The target is a HicB family antitoxin, or possibly one domain of it, from a type II toxin-antitoxin system of Desulfovibrionaceae. The site spans a strand and turn from Q9 to W15, the start of a helix at P32 and Q33, and a loop carrying M67, Y69 and F70. All structures and outcomes here are computed, with no affinity measurement behind them.

Target sequence: MRITIQMTQESDLVWRASALELPEVEARGESPQRAAQKVQALALRRLAERLEGDDFVPVLEDIAFDMPYFEPVAER

The binder, an antibody Fv numbered sequentially along each chain, starts as: VH: DVKLQESGGGLVQPGGSLKLSCAASGFTVDKYLMSWVRQTPEKRLEWVAYITSEEGKTYYPDTVKGRFTISRDNAKNTLYLQMNSLKEDTAMYYCARAERDKKYGNYMDVWGAGTTVTVSS VL: DIQMTQSPSSLSASLGGKVTITCKASQDLLRFLAWYQHKPGKGPRLLIHYTSRLQPGIPSRFSGSGSGRDYSFSISNLEPEDIATYYCLQQSPPATFGGGTKLEIK

A model of the two together, with the target as the first chain:
Amino acid sequence: MRITIQMTQESDLVWRASALELPEVEARGESPQRAAQKVQALALRRLAERLEGDDFVPVLEDIAFDMPYFEPVAER
Amino acid sequence: DVKLQESGGGLVQPGGSLKLSCAASGFTVDKYLMSWVRQTPEKRLEWVAYITSEEGKTYYPDTVKGRFTISRDNAKNTLYLQMNSLKEDTAMYYCARAERDKKYGNYMDVWGAGTTVTVSS
Amino acid sequence: DIQMTQSPSSLSASLGGKVTITCKASQDLLRFLAWYQHKPGKGPRLLIHYTSRLQPGIPSRFSGSGSGRDYSFSISNLEPEDIATYYCLQQSPPATFGGGTKLEIK
């Protein structure tokens, strides 16, 4: 399973990170690294809850986090 | 024209105090993250203080925490660095403005020419 | 804190040539890295932020690239005005600088 982490700076010392593939998984931190780490923790906790619950989910073979590379050109 | 001008450097004895000023023109200091950065005699650059836009929260590395205080006077459009208990603090001191972009983060885009602080007996 | 290792510490190159400077971080910078030029008697000048974004008025012969912990900065078509010390800066609090690279041109 690949999880894409999106990142925006909201103020001088506040970064917001979110997981594209896991709705409502987001966190804020005082650095991009800290915000990303918090989102990773929340994403892993959310996946663990799915596997522990009654939901029928596939066996996870791997988990990867992608940080989107943002080109300076605006047209994507 | 966006400019920064530092002043107040000089020769000071160990244990002494000095206050640096940084006059800004072409922008208002409370709208930007402002910082002091120093260059040591070994030509290394070191961050020494931040003050955030609007709320004016301050941050320091452990090497100067408790000895240095960053502040600003919005009416004079001036940034300050109060330096107390001076010791291994000989350096060229720069003030800098950080621009911010939602995608690209903070970056110090405008710097002054610096003011020299020499700590010796 | 994020530690920055910049290399080389100095280099000498010919006019019209190309040089490359590298910075390695102790952890992922998520591309939040800037490059500065510093000349004696002047303040540092921002050349590049966010790995590869040139500042307005900076010639395209300056370039940056990298991801993760490994970043590069290049100057092509070297000119006499490029004699300076160059620094990388990781932008996340607390901001930290590379040790610098002194460029000389023969």

Initially, the heavy chain surrounds target Q9, D12 and L13, while the light chain covers target W15, the helix tip and the loop. Each design mutates the template, the best design so far, and is compared with it.

Heavy-chain N106→E + light-chain R31→D performs about as well as the template in silico. In CDR-H3, glutamate keeps the hydrogen bonds to target Q9 and trades one to the D12 backbone for one to L13, but brings negative charge near D12. In CDR-L1, aspartate loses arginine's contact with target Y69. The template stays.

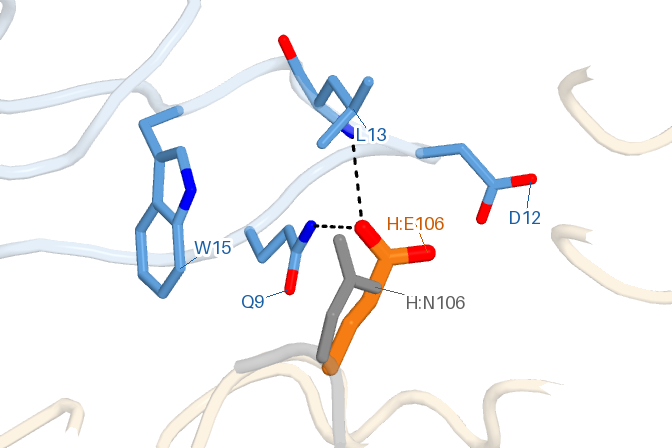
Heavy-chain N106→E beside target Q9, D12 and L13, with the old side chain gray, the new one orange and target residues blue. Only one of the repeated predictions is pictured each time, with dashes for its possible hydrogen bonds; a bond that most other predictions lack is treated as absent in the text.

Light-chain R31→L + F32→V also comes out level, and is not kept. Leucine lies against target Y69 and F70, and valine still reaches target W15 and P32. Elsewhere, heavy-chain L33 and Y50 meet target L13, heavy-chain K57 forms a salt bridge with target E30, and light-chain S92 loses its hydrogen bond to target Q33. Gains and losses may cancel.

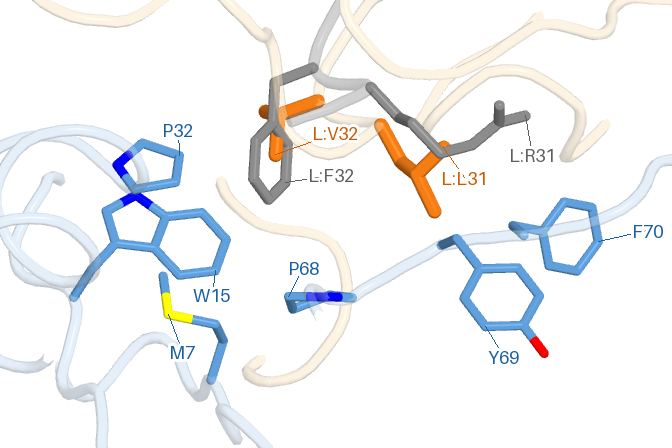
Light-chain R31→L + F32→V with target W15, P32, Y69 and F70.

Heavy-chain Y104→M + light-chain L29→H + Y50→W underperforms badly in silico. The complex cannot be modelled reliably, so new contacts are unknown. Only Y50, in CDR-L2, had a firm contact, with target F70. Tryptophan may be too large there, though the other mutations could matter as much.

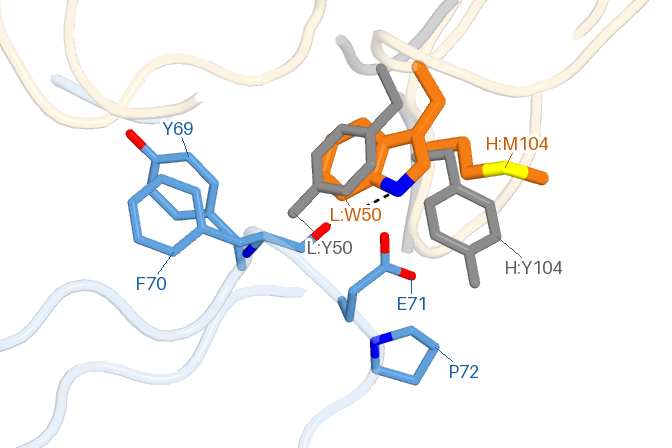
Light-chain Y50→W and heavy-chain Y104→M near target F70, E71 and P72.

Light-chain L29→Y + L30→V + R31→K underperforms by a wide margin, with no dependable placement. L30 rested against target P32 and M67, R31 against Y69, and L29 only grazed Q33. Shorter valine may fail to span its hydrophobic patch, or tyrosine may distort CDR-L1.

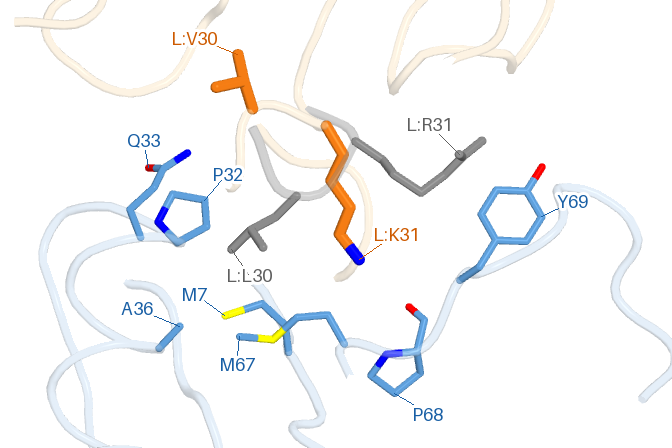
Light-chain L30→V + R31→K, laid onto the earlier pose, with target P32, M67 and Y69.

With heavy-chain L33→Y + T52→Y, the design underperforms in silico and its position becomes uncertain. L33 in CDR-H1 and T52 in CDR-H2 both sat against target D12, with T52 also touching L13. Aromatic rings plausibly crowd the space this turn occupies.

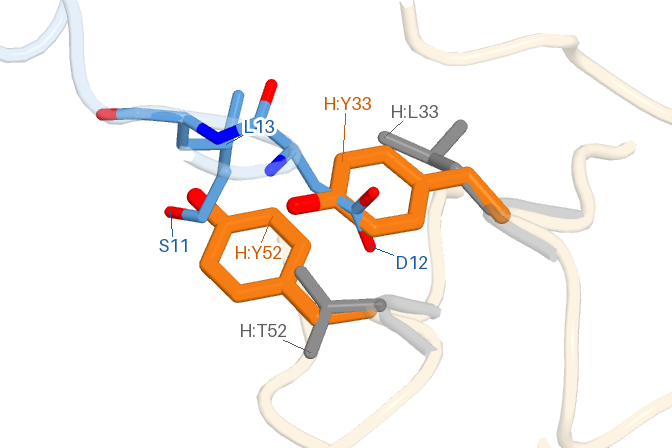
Heavy-chain L33→Y + T52→Y, laid onto the earlier pose, around target D12 and L13.

Heavy-chain R100→N + D101→Y + N106→Y falls far below the template and yields no trustworthy complex. R100 made a salt bridge with target D12, N106 hydrogen-bonded to target Q9 and the D12 backbone, and D101 brushed Q9. So much of CDR-H3 changes that no single loss can be blamed.

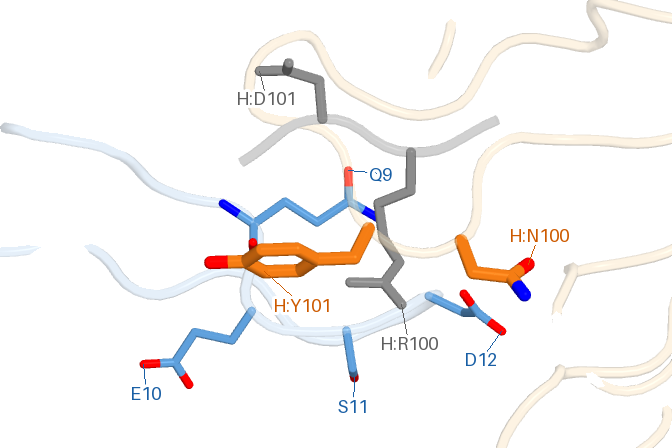
Heavy-chain R100→N + D101→Y, laid onto the earlier pose, along target Q9 to D12.

Light-chain R53→N + S92→R strongly underperforms in silico, leaving the binding mode unresolved. R53 in CDR-L2 only skimmed target P72, whereas S92 in CDR-L3 hydrogen-bonded to target Q33. A long arginine may not fit where serine meets the helix tip.

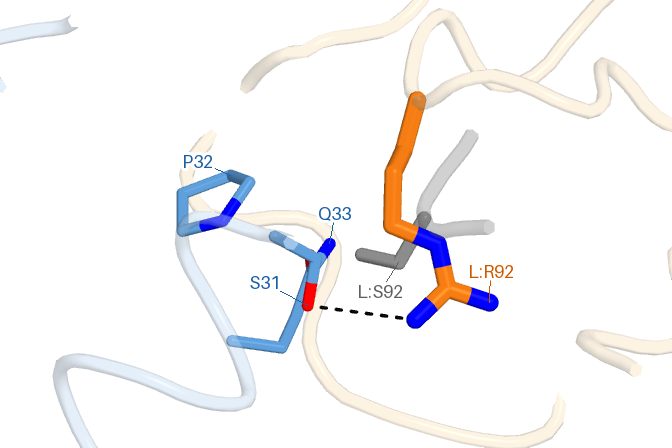
Light-chain S92→R beside target S31, P32 and Q33.

Light-chain L30→V + F32→L + S92→R likewise underperforms heavily, without a reliable model. The original residues all faced the helix tip, L30 and F32 at target P32 and S92 at Q33. Both L30→V and S92→R have appeared in earlier large drops, but neither is tested alone.

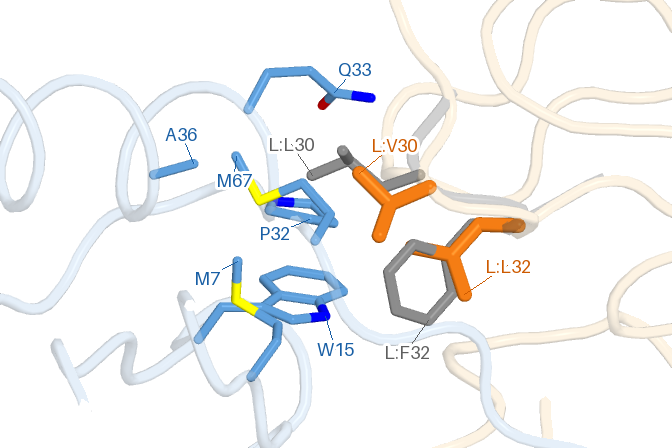
Light-chain L30→V + F32→L, laid onto the earlier pose, with target W15, P32 and M67.

For light-chain Y50→R + R53→W, the result is a plain drop and an uncertain placement. Arginine replaces the ring that lay against target F70, and tryptophan adds bulk near target P72. Lost aromatic packing is one possible cause.

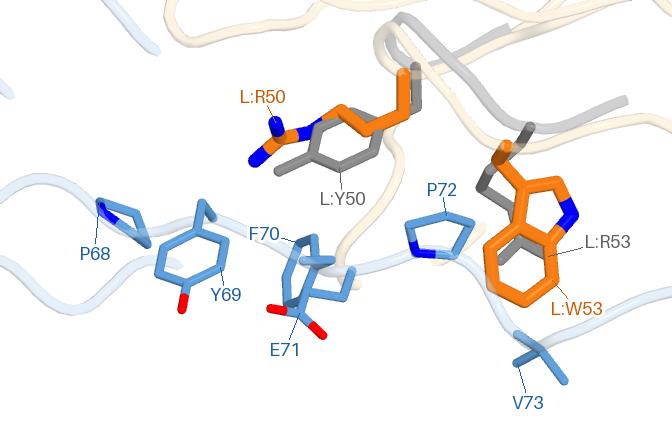
Light-chain Y50→R + R53→W along target Y69 to V73.

Heavy-chain G105→L + light-chain Y50→M underperforms in silico, again with no settled complex. G105 made only passing contact with target Q9, but glycine permits backbone shapes that leucine disfavors. Methionine is hydrophobic, yet lacks the flat face that tyrosine offered target F70.

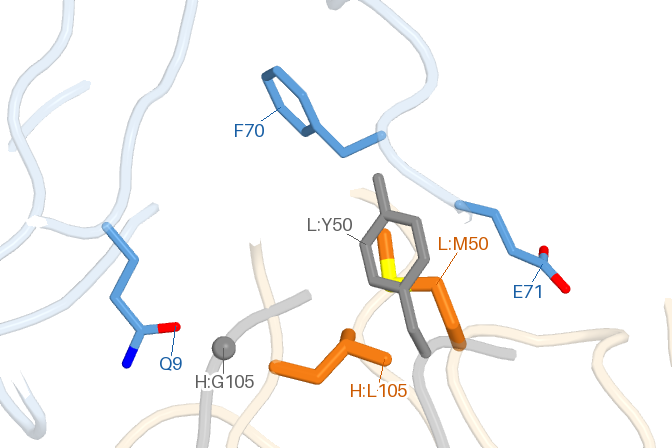
Heavy-chain G105→L and light-chain Y50→M with target Q9 and F70.

Heavy-chain K102→L + light-chain Y50→H also trails the template, and cannot be placed with confidence. K102 paired with target Q9 backbone to backbone, which leucine could in principle preserve, so that contact does not explain the drop. Histidine may be a smaller, more polar partner than target F70 favors.

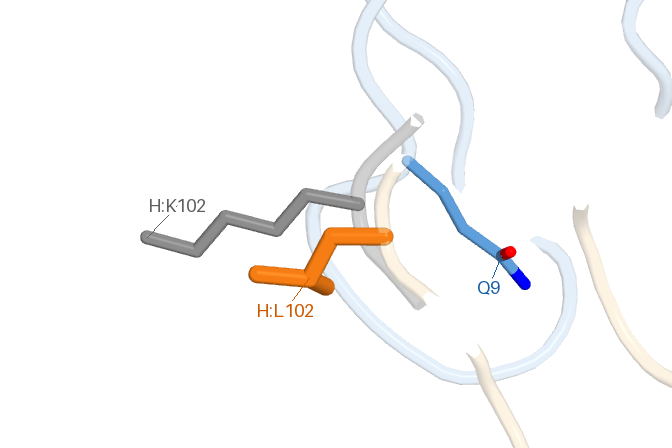
Heavy-chain K102→L beside target Q9.

Light-chain F32→D + S92→I underperforms severely in silico, and its contacts cannot be read. Aspartate would put a charge against the nonpolar surfaces of target W15 and P32, while isoleucine lacks the hydroxyl serine offered target Q33. Either could be costly.

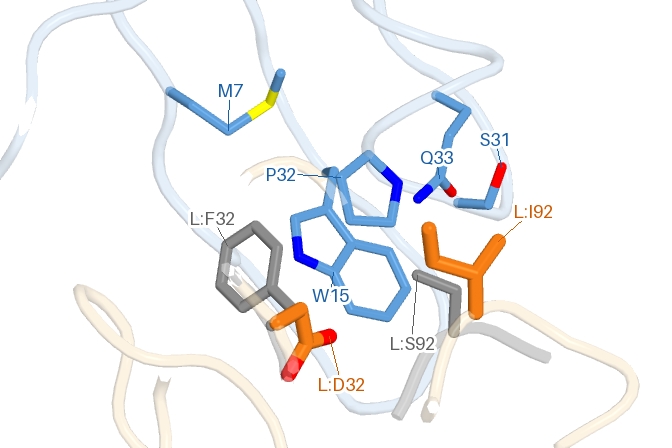
Light-chain F32→D + S92→I, laid onto the earlier pose, with target W15, P32 and Q33.

Light-chain R31→T + F32→V underperforms, with no dependable model. This design differs from the level R31→L + F32→V only at position 31. When valine occupies 32, leucine's reach to target Y69 and F70 may therefore supply packing that short, polar threonine cannot.

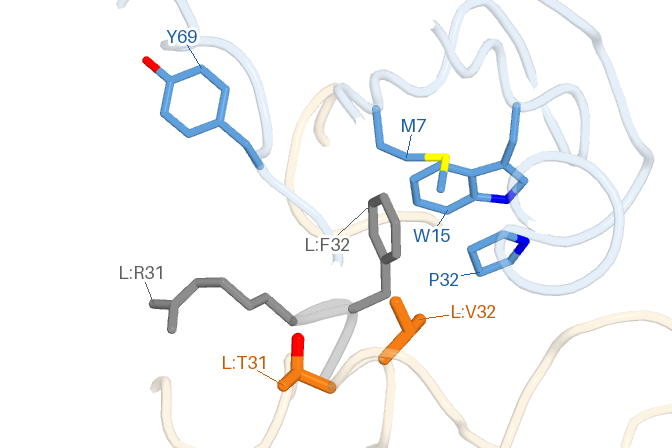
Light-chain R31→T + F32→V with target W15, P32 and Y69.

Heavy-chain T52→Y + K102→L + light-chain R31→I ranks far beneath the template, its orientation unresolved. The mutations disturb separate regions, at target D12 and L13, at Q9 and at Y69. Crowding by tyrosine would fit the earlier T52→Y result, but remains an inference.

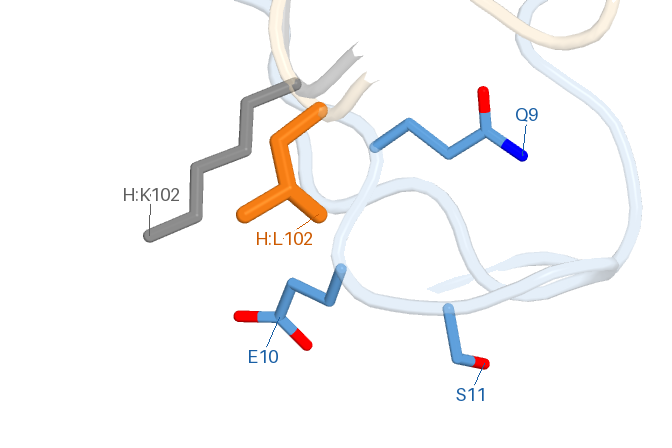
Heavy-chain K102→L, laid onto the earlier pose, near target Q9, E10 and S11.

Heavy-chain K102→N + light-chain F32→Y outperforms in silico and becomes the template. N102 keeps the backbone pairing with target Q9 and adds a hydrogen bond from its backbone to target T8. Tyrosine preserves the aromatic contact with target W15 and P32. Heavy-chain L33 and Y50 gain target L13, heavy-chain K57 pairs with target E30, and light-chain S92 releases target Q33. These same shifts accompanied a level result earlier, so they alone seem insufficient to explain the gain.

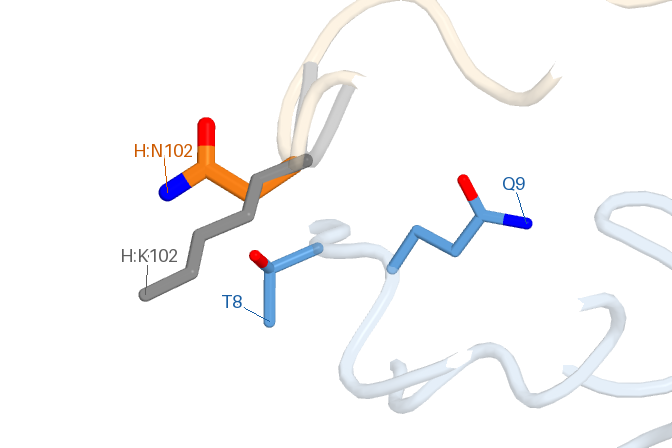
Heavy-chain K102→N beside target T8 and Q9.

Heavy-chain R100→G + N102→K outperforms that template, and both mutations carry forward. The restored lysine keeps the backbone bonds to target T8 and Q9, so these do not require asparagine. Glycine gives up the salt bridge with target D12 and only grazes Q9. The contacts do not explain the gain, though removing a bulky side chain may let CDR-H3 settle more easily.

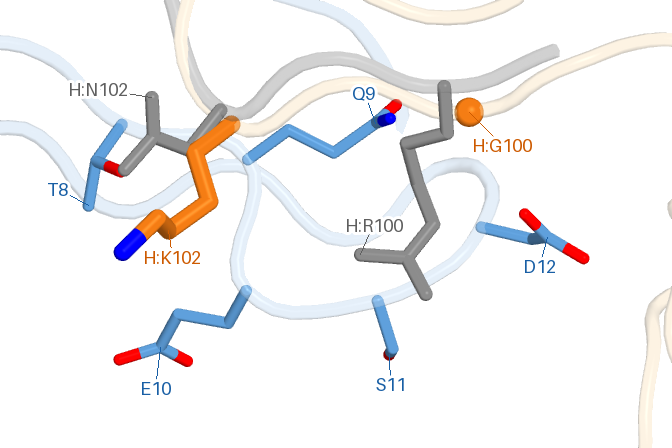
Heavy-chain R100→G + N102→K along target T8 to D12.

Heavy-chain K57→R + G100→S + light-chain T51→A outperforms in silico and is adopted as the template. In CDR-H2, K57 has no lasting contact by this stage, whereas arginine hydrogen-bonds to the backbone of target D12. Serine touches and hydrogen-bonds to D12, restoring a polar partner with little bulk. Meanwhile, heavy-chain L33 loses its packing against D12 and N106 its hydrogen bond to it. Light-chain position 51 has no persistent contact either way. The new bonds plausibly help, but no mutation is isolated.

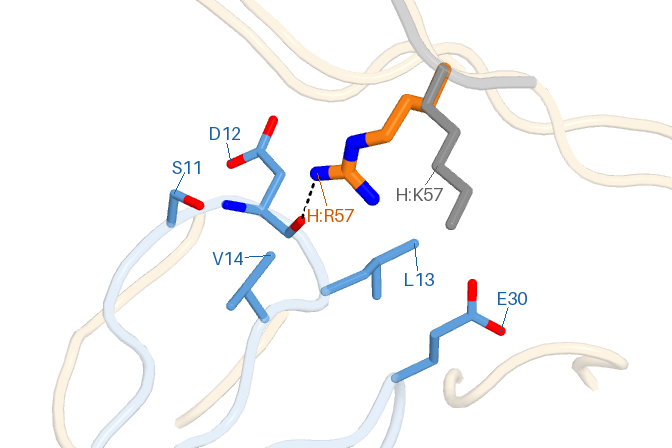
Heavy-chain K57→R with target D12, L13 and E30.

Heavy-chain L33→K + light-chain S92→Y underperforms sharply, gives no reliable complex, and is set aside. L33 lay against target L13 and bonded to D12 through its backbone, so lysine would bring charge into a hydrophobic contact. S92 lightly touched target S31, P32 and Q33, where tyrosine may lack room.

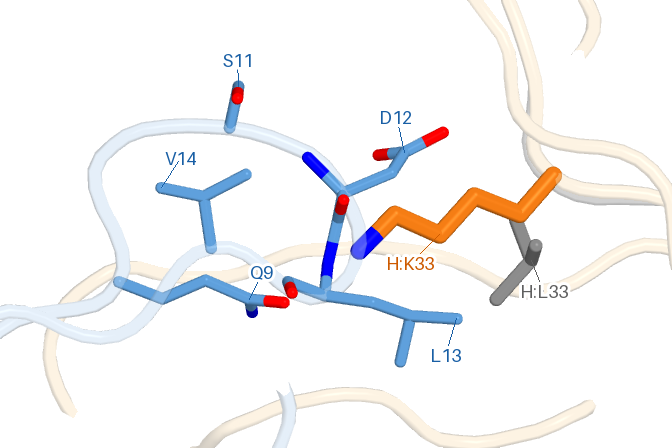
Heavy-chain L33→K, laid onto the earlier pose, beside target D12 and L13.

The best design overall carries heavy-chain K57→R + R100→S and light-chain F32→Y + T51→A. It far outperforms the start in silico, and its interface is predicted with confidence.

Final sequence: VH: DVKLQESGGGLVQPGGSLKLSCAASGFTVDKYLMSWVRQTPEKRLEWVAYITSEEGRTYYPDTVKGRFTISRDNAKNTLYLQMNSLKEDTAMYYCARAESDKKYGNYMDVWGAGTTVTVSS VL: DIQMTQSPSSLSASLGGKVTITCKASQDLLRYLAWYQHKPGKGPRLLIHYASRLQPGIPSRFSGSGSGRDYSFSISNLEPEDIATYYCLQQSPPATFGGGTKLEIK

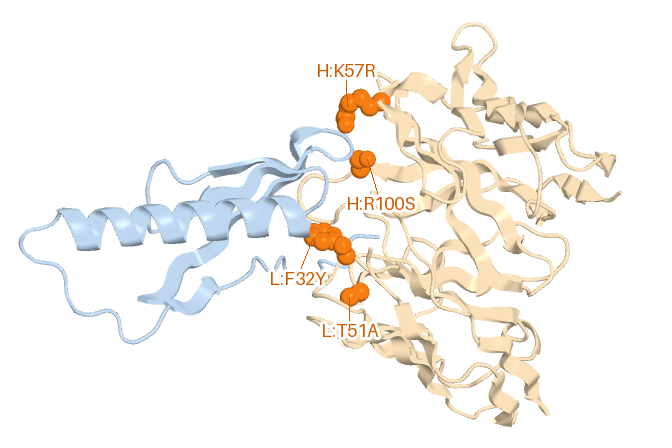
The whole final complex, with the target pale blue, the binder pale orange and side chains that differ from the start as orange spheres.

The predictions favor a binder that encloses the target's D12 and L13 turn with hydrogen bonds and close packing. Heavy-chain S53 and S100 offer small hydroxyl side chains to D12, T52 sits against it, and R57 reaches its backbone. A salt bridge from position 100 appears dispensable. Heavy-chain L33, Y50 and Y59 and light-chain P93 give target L13 nonpolar surroundings. Along target T8 and Q9, the heavy-chain backbone at 101 and 102 does much of the work, supported by polar N106.

On the light-chain side, the models favor leucine at 30 against target P32 and M67, tyrosine at 32 against W15 and P32, and arginine or perhaps leucine at 31 against Y69. Target F70 is held by light-chain Y50 with heavy-chain K103 and Y104, and light-chain R53 extends the contact to target P72 and V73.

The predictions disfavor bulky residues at heavy-chain 52 and light-chain 92, tyrosine or lysine at heavy-chain 33, aspartate at light-chain 32, and every tested replacement of light-chain Y50. Each of these was tried alongside other mutations, so they are cautions about combinations more than rules for single residues.